User: The target is the EH domain of the uncharacterized calcium-binding protein C800.10c from Schizosaccharomyces pombe.

Target sequence: DLTSFCQLFSNVDKAHKGYVSGSEAYSFFLASKLPEDVLAQIWDLSDTNSNGKLNIGEFCISLYLIKLKLSGKELPKVLPSSMLSSVAPL

Starting nanobody, numbered sequentially along the chain: ELQLVESGGGLVQAGGSLTVSCAASGFTVGAFRMGWSRQAPGKERELVAYIKIGGRTNYEDTVKGRFTISRDNAKNTLYLQMNSLKPEDTAMYYCARGEIGPDGHYYWGQGTQVTVSG

A model of the two together, with the target as the first chain:
Amino acid sequence: DLTSFCQLFSNVDKAHKGYVSGSEAYSFFLASKLPEDVLAQIWDLSDTNSNGKLNIGEFCISLYLIKLKLSGKELPKVLPSSMLSSVAPL
Amino acid sequence: ELQLVESGGGLVQAGGSLTVSCAASGFTVGAFRMGWSRQAPGKERELVAYIKIGGRTNYEDTVKGRFTISRDNAKNTLYLQMNSLKPEDTAMYYCARGEIGPDGHYYWGQGTQVTVSG
Repeated sequence: DLTSFCQLFSNVDKAHKGYVSGSEAYSFFLASKLPEDVLAQIWDLSDTNSNGKLNIGEFCISLYLIKLKLSGKELPKVLPSSMLSSVAPL
Repeated sequence: ELQLVESGGGLVQAGGSLTVSCAASGFTVGAFRMGWSRQAPGKERELVAYIKIGGRTNYEDTVKGRFTISRDNAKNTLYLQMNSLKPEDTAMYYCARGEIGPDGHYYWGQGTQVTVSG
């Protein structure tokens, strides 16, 4: 749900910059209980602009990847273009 | 158990070239974002280059076109090829494994000194 994603993003991006840094996302990512090695991989995949920050679309990708790992599935090596298209309106 | 060991540093004349290496153990370099940082005397450590899990590279503006980051997954080794070296490139060079965020500094090696004279 887009509203739910916006609320989660706003809770992490408290200064309303339009992006979250690794330090801002750290506690949120750790709450998933996934190993830090896995979270580092999720971060790298999610940072599609390679700028060390996650905008709202990239943040949504990270939520999806966290959910994927929590369900026992493997992370993709390269994000599918359909995934990128689905978060582009954000 | 995780270990990063840099090597290949040394003294080189301005305009010269040098390759530094980082041997990793305890994890597979291809499974993480890997990077090179440097720290010049009296300066903060700064990220110079990194390579993402999928192979895409990124460079700090002052080294673009002169430095090339690469990895050899079979040898579990990260490289930084430095060409057209300038005295301003003089620094201790550190290998790092990427963590959450851009600083990728959870595990640092001891560094290898690169000194550019002339």

Advisor: Every structure and binding outcome discussed here is a computational prediction, not a measurement.

User: The first step is I53N. In the binder's CDR2, Ile53 rests against target Gln41 and Asp44, and its backbone hydrogen-bonds to Asp44. What happens?

Advisor: The variant is a much poorer predicted binder than its parent, the starting design. It has no reliable bound pose, so its contacts are unknown. Asparagine probably cannot replace isoleucine's nonpolar packing.

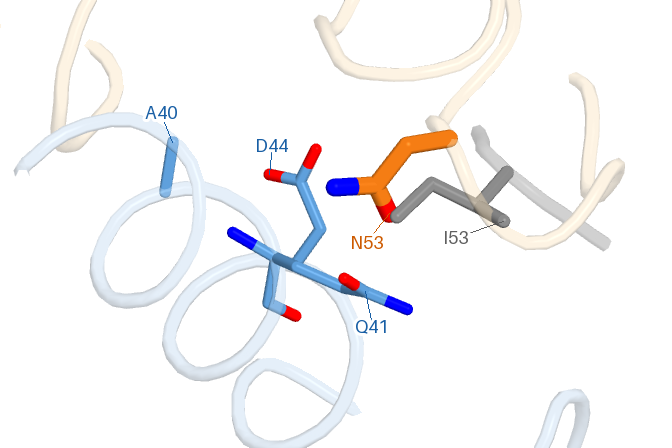
The I53N site, with the old side chain in gray, the new one in orange, and target Ala40, Gln41 and Asp44 in blue. Only one of the repeated predictions is pictured each time, with dashes for its possible hydrogen bonds; the discussion ignores those that don't recur across predictions.

User: What about P102G in CDR3, where the proline lies against target Gly52?

Advisor: That gives a better predicted binder, which becomes the parent. Gly102 only grazes target Trp43, so the gain may come from freeing the loop of proline's backbone constraint.

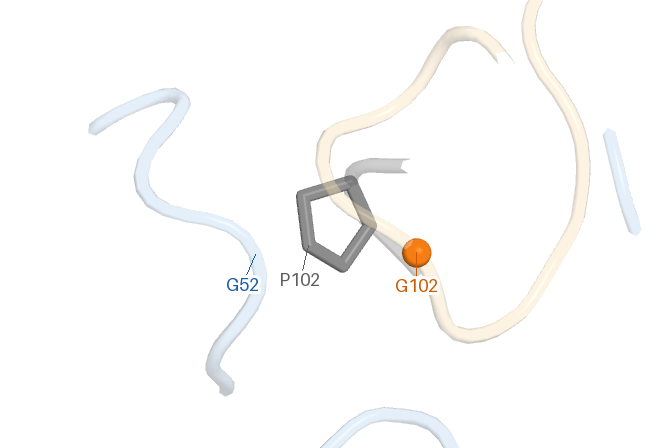
The P102G edit beside target Gly52.

User: Binder Arg97, also in CDR3, forms a salt bridge with target Asp37. How does R97P fare?

Advisor: It is a far poorer predicted binder, and no dependable complex emerges. Proline removes the positive charge and may also distort the base of the loop.

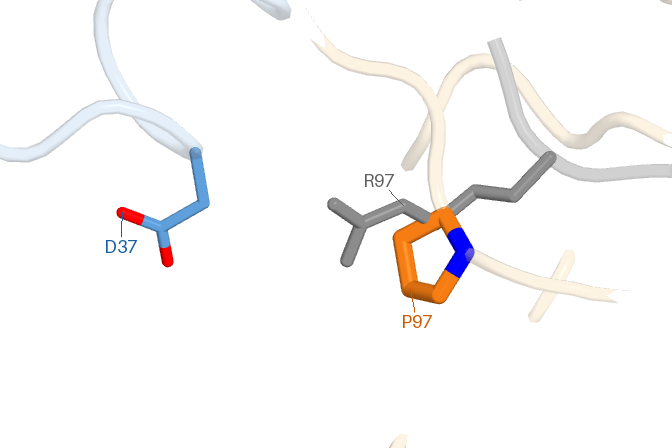
The R97P edit with target Asp37.

User: I100M changes the CDR3 residue nestled against target Tyr26, Leu39 and Trp43. What is the result?

Advisor: A much poorer predicted binder, with no convincing placement on the target. Methionine is hydrophobic too, which suggests that this patch prefers isoleucine's compact, branched shape to a long, flexible chain.

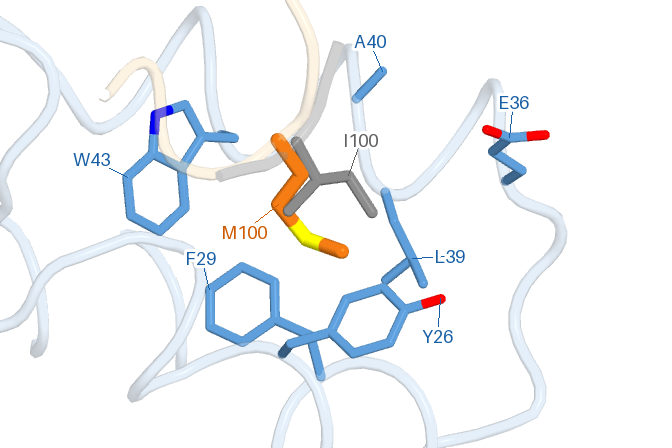
The I100M edit among target Tyr26, Phe29, Leu39 and Trp43.

User: In CDR1, the backbone of Ala31 hydrogen-bonds to target Gln41. What does A31D do?

Advisor: It makes a better predicted binder and is carried forward with P102G. Asp31 keeps the backbone bond and adds a salt bridge to target Lys77. That pairing of opposite charges is the likely source of the gain.

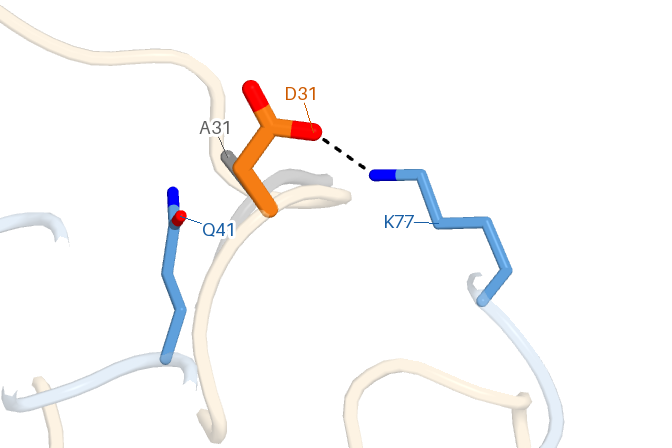
The A31D edit with target Gln41 and Lys77.

User: And R33Y+I53K? Arg33 in CDR1 lies against target Asp44 in a salt bridge. Binder Ile53 now touches target Gln41, Asp44, Leu45 and Lys77, and retains its backbone bond.

Advisor: This variant is a far poorer predicted binder and lacks a trustworthy pose. Tyrosine gives up the charge facing Asp44, while lysine could bring a positive charge near target Lys77. Either edit or both may be responsible.

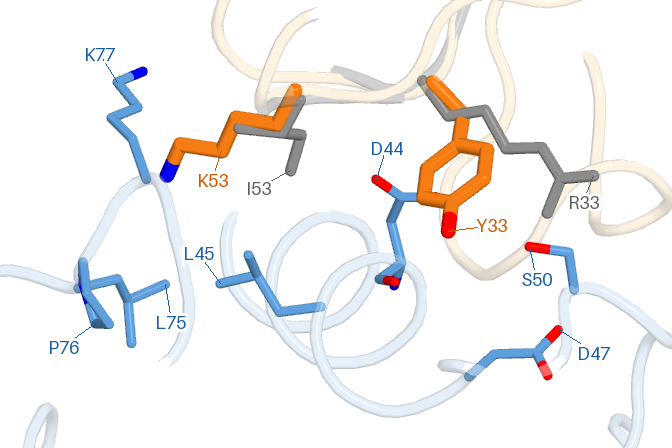
The R33Y+I53K variant laid onto the parent's pose, with target residues including Asp44, Leu45 and Lys77.

User: D31L replaces the binder aspartate that bonds to target Gln41 and Lys77. How does it compare?

Advisor: It is a much poorer predicted binder than the parent. Leu31 merely brushes Gln41, with neither the hydrogen bond nor the salt bridge, and binder Arg97 loses its bridge to target Asp37. A bulky hydrophobic group seems ill suited to this polar spot.

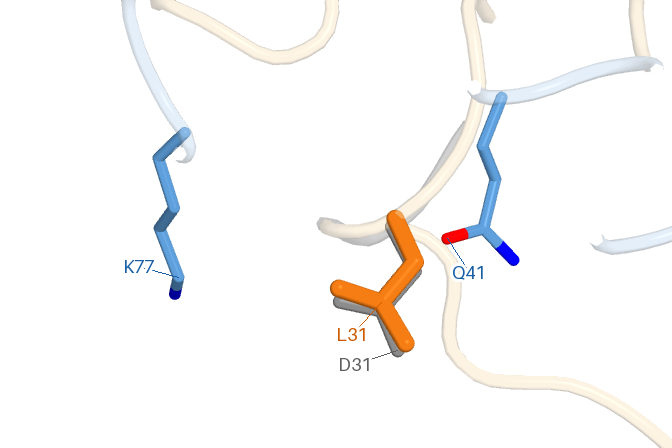
The D31L edit with target Gln41 and Lys77.

User: What about R33H+I53N? These binder positions supply a salt bridge to target Asp44 and the packing around target Gln41, Asp44, Leu45 and Lys77.

Advisor: The pair yields a far poorer predicted binder, whose position on the target is uncertain. Histidine is shorter than arginine and mostly neutral, but I53N already did badly alone, so histidine's share is unclear.

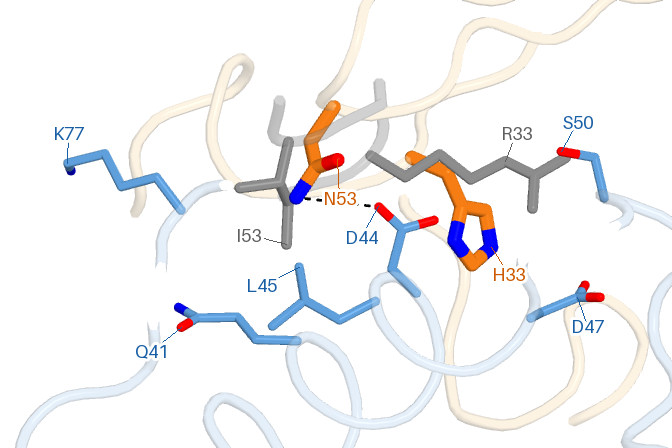
The R33H+I53N edits with target Gln41, Asp44, Leu45 and Lys77.

User: Suppose R33N alone replaces the binder arginine paired with target Asp44?

Advisor: The result is a much poorer predicted binder, without a credible bound arrangement. This step isolates position 33 and suggests that a short, neutral amide cannot stand in for arginine's reach and charge.

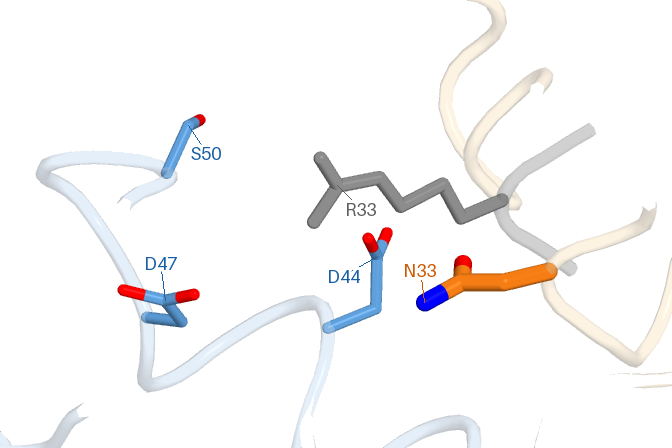
The R33N edit with target Asp44, Asp47 and Ser50.

User: In G54N+E99G, CDR2's Gly54 starts out just grazing target Lys77, and CDR3's Glu99 skims target Ala40 and Trp43. What follows?

Advisor: The variant is a better predicted binder, so both edits join the parent. Asn54 lightly touches target Lys77 and Val78, and Gly99 still skims Ala40 and Trp43. Elsewhere, binder Phe32 loses packing against Ala40, and binder Lys52 loses a hydrogen bond to target Ser50. These contacts do not explain the gain, and neither edit can be credited separately.

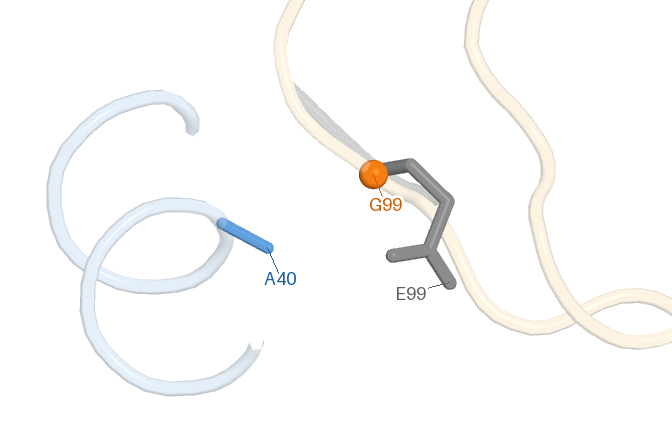
The E99G edit beside target Ala40.

User: How about R33E+N54T? Binder Arg33 pairs with target Asp44, and binder Asn54 has those light contacts with target Lys77 and Val78.

Advisor: That is a far poorer predicted binder. Glu33 sits against Asp44, putting negative charges together, while Thr54 only brushes Lys77. Binder Gly30 loses its backbone hydrogen bond to Lys77 and binder Ile53 its packing there, although binder Ile100 gains contact with target Phe29. Losing the salt bridge to repulsion is a plausible cause, consistent with R33N, but N54T may contribute.

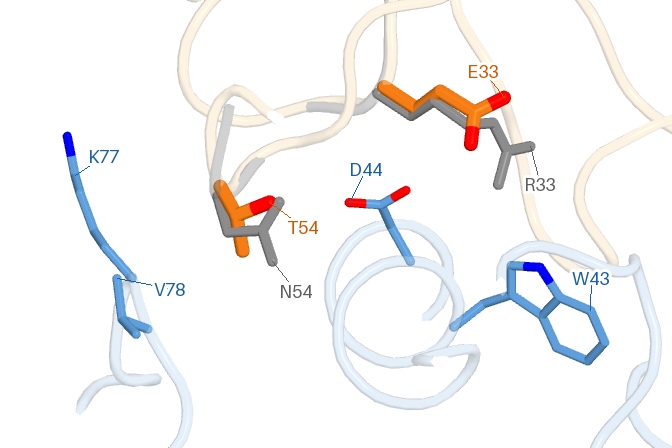
The R33E+N54T edits with target Trp43, Asp44, Lys77 and Val78.

User: Lys52 in CDR2 lies against target Asp44, forms a salt bridge with it, and hydrogen-bonds to the target backbone at Asp44 and Asp47. What comes of K52L?

Advisor: A much poorer predicted binder. Leu52 makes only slight contact with target Ser50. Binder Gly30, Asp31 and Ile53 lose their backbone hydrogen bonds to the target, though binder Arg33 gains one to Asp44 and binder Phe32 regains packing against target Ala40. Leucine has no charged amino group, and the scattered losses suggest that this group helps position both CDR1 and CDR2.

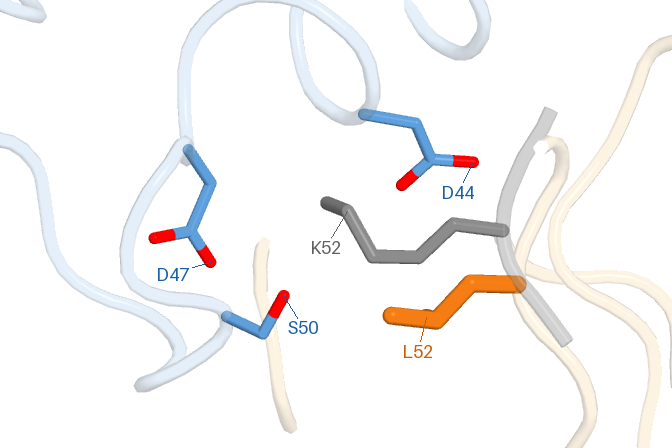
The K52L edit with target Asp44, Asp47 and Ser50.

User: Binder Gly102 now sits in faint contact with target Gly52. What does G102F change?

Advisor: It is about as good a predicted binder as the parent, which keeps glycine. Phe102 settles against target Asn51 and Gly52, while binder Gly30 loses its bond to target Lys77. Since such different sizes fare alike, the earlier gain here probably reflects removing proline more than making room.

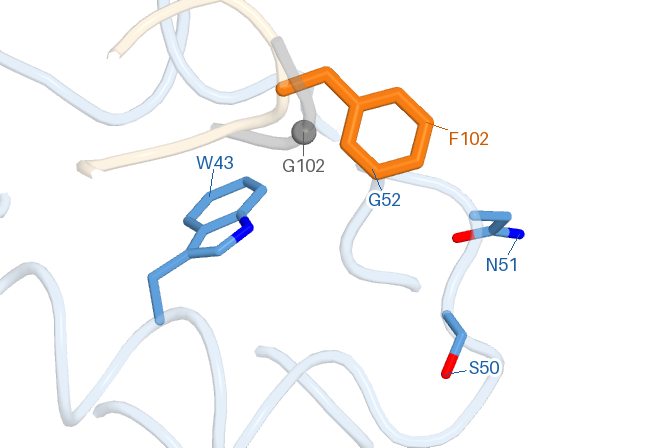
The G102F edit with target Trp43, Ser50, Asn51 and Gly52.

User: And G101F next door, where the binder glycine just reaches target Gly22 and Trp43?

Advisor: Here phenylalanine makes a far poorer predicted binder, with no reliable pose. There may be too little room for the ring, or the loop may depend on glycine's flexibility.

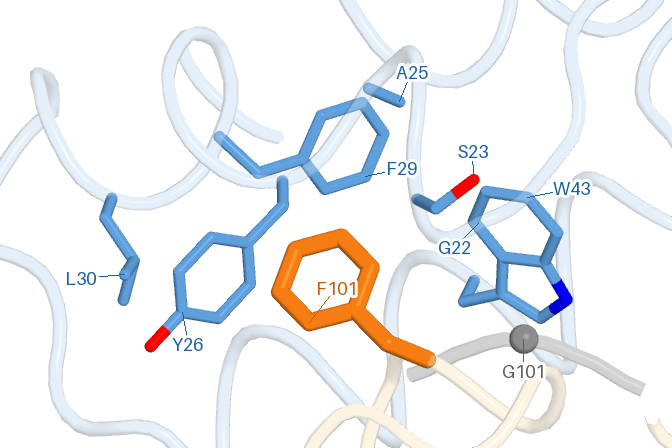
The G101F edit among target Gly22, Tyr26, Phe29 and Trp43.

User: R97M+Y106T alters CDR3. In this parent, Arg97 only grazes target Asp37, and binder Tyr106 has no consistent target contact. How does it do?

Advisor: It is a poorer predicted binder. Neither Met97 nor Thr106 holds a steady contact, so the interface explains little. The edits might weaken the attraction to Asp37 or change how the loop is supported, but their effects cannot be separated.

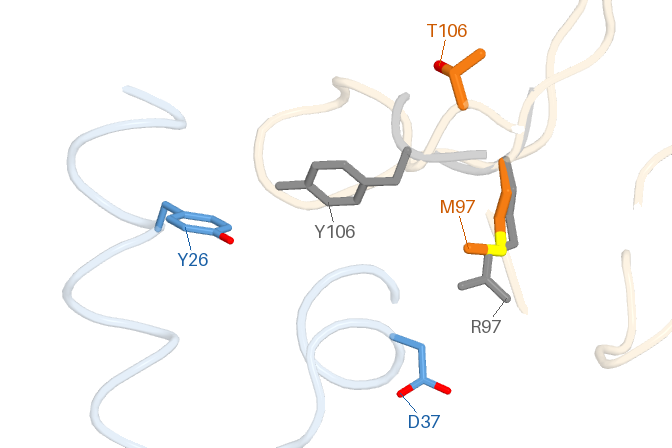
The R97M+Y106T edits with target Tyr26 and Asp37.

User: What of I100L+G101A? Binder Ile100 fits against target Tyr26, Leu39 and Trp43, and binder Gly101 brushes target Gly22 and Trp43.

Advisor: Together they give a poorer predicted binder. Leu100 lies against target Tyr26 and Phe29, leaving Leu39 and Trp43, while Ala101 presses more closely on Gly22 and Trp43. Binder Gly30 loses its bond to target Lys77. The loop may fit the hydrophobic patch less well, though either edit could cause that.

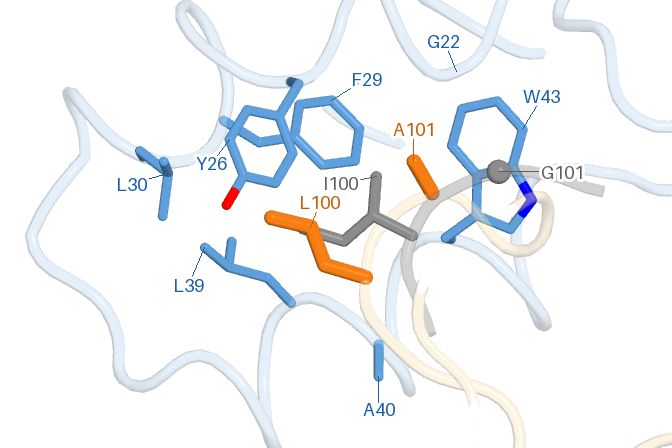
The I100L+G101A edits with target Gly22, Tyr26, Phe29, Leu39 and Trp43.

User: I53V trims one carbon from the binder side chain touching target Gln41, Asp44, Leu45 and Lys77. What is the effect?

Advisor: The variant is a much poorer predicted binder. Val53 keeps only the packing and backbone bond with Asp44, and binder Arg33 loses both its packing and its salt bridge there. Isoleucine's full length seems to fill this site and may help keep Arg33 aligned with its partner.

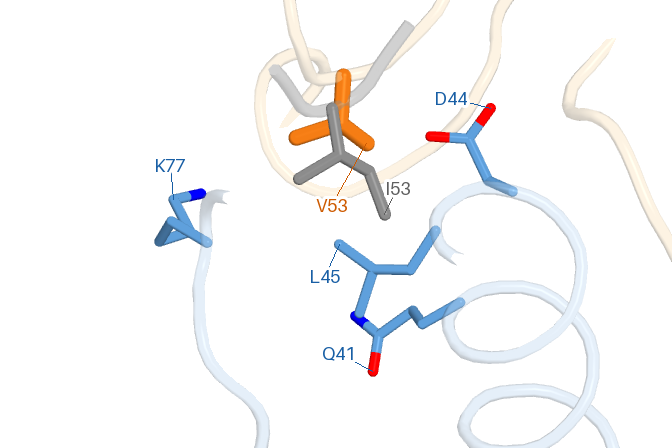
The I53V edit with target Gln41, Asp44, Leu45 and Lys77.

User: Which design ranks highest overall?

Advisor: The one carrying A31D+G54N+E99G+P102G. It is a far better predicted binder than the starting nanobody, and its interface is modelled with confidence.

Its sequence: ELQLVESGGGLVQAGGSLTVSCAASGFTVGDFRMGWSRQAPGKERELVAYIKINGRTNYEDTVKGRFTISRDNAKNTLYLQMNSLKPEDTAMYYCARGGIGGDGHYYWGQGTQVTVSG

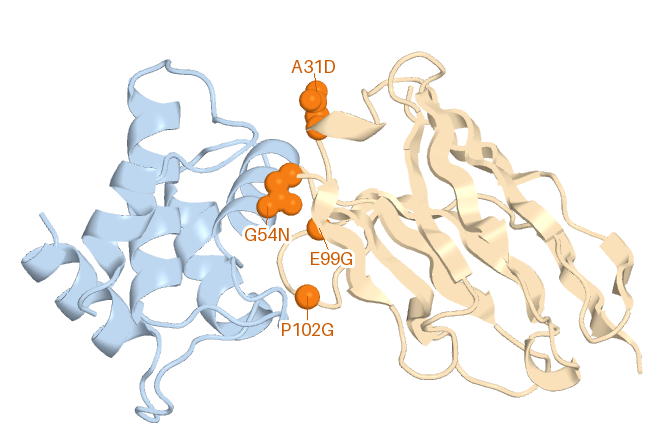
The whole final complex, with the target in pale blue, the binder in pale orange, and side chains that differ from the start as orange spheres.

User: What does this target want from a binder?

Advisor: The predictions favor long, positively charged side chains around target Asp44, supplied by binder Arg33 and Lys52, with isoleucine at binder position 53 packing alongside. They also favor aspartate at binder position 31, opposite target Lys77, and isoleucine at position 100, against the target's hydrophobic Tyr26, Leu39 and Trp43.

Binder Phe32 adds packing against target Asp37 and Gln41, while binder Tyr50 and Arg56 hydrogen-bond to the target backbone at Ser50 and Thr48, respectively, though no step tests those positions. Elsewhere in the binder, the predictions support keeping Gly101, Arg97 with Tyr106, and Asn54 with Gly99. Position 102 accepts glycine or phenylalanine.

They disfavor neutralizing or reversing the charges facing target Asp44, proline at binder position 97 or 102, leucine at 31, and a large ring at 101. Even similar hydrophobic residues, valine at 53 or methionine at 100, make much poorer predicted binders, so side-chain shape appears to matter at both sites.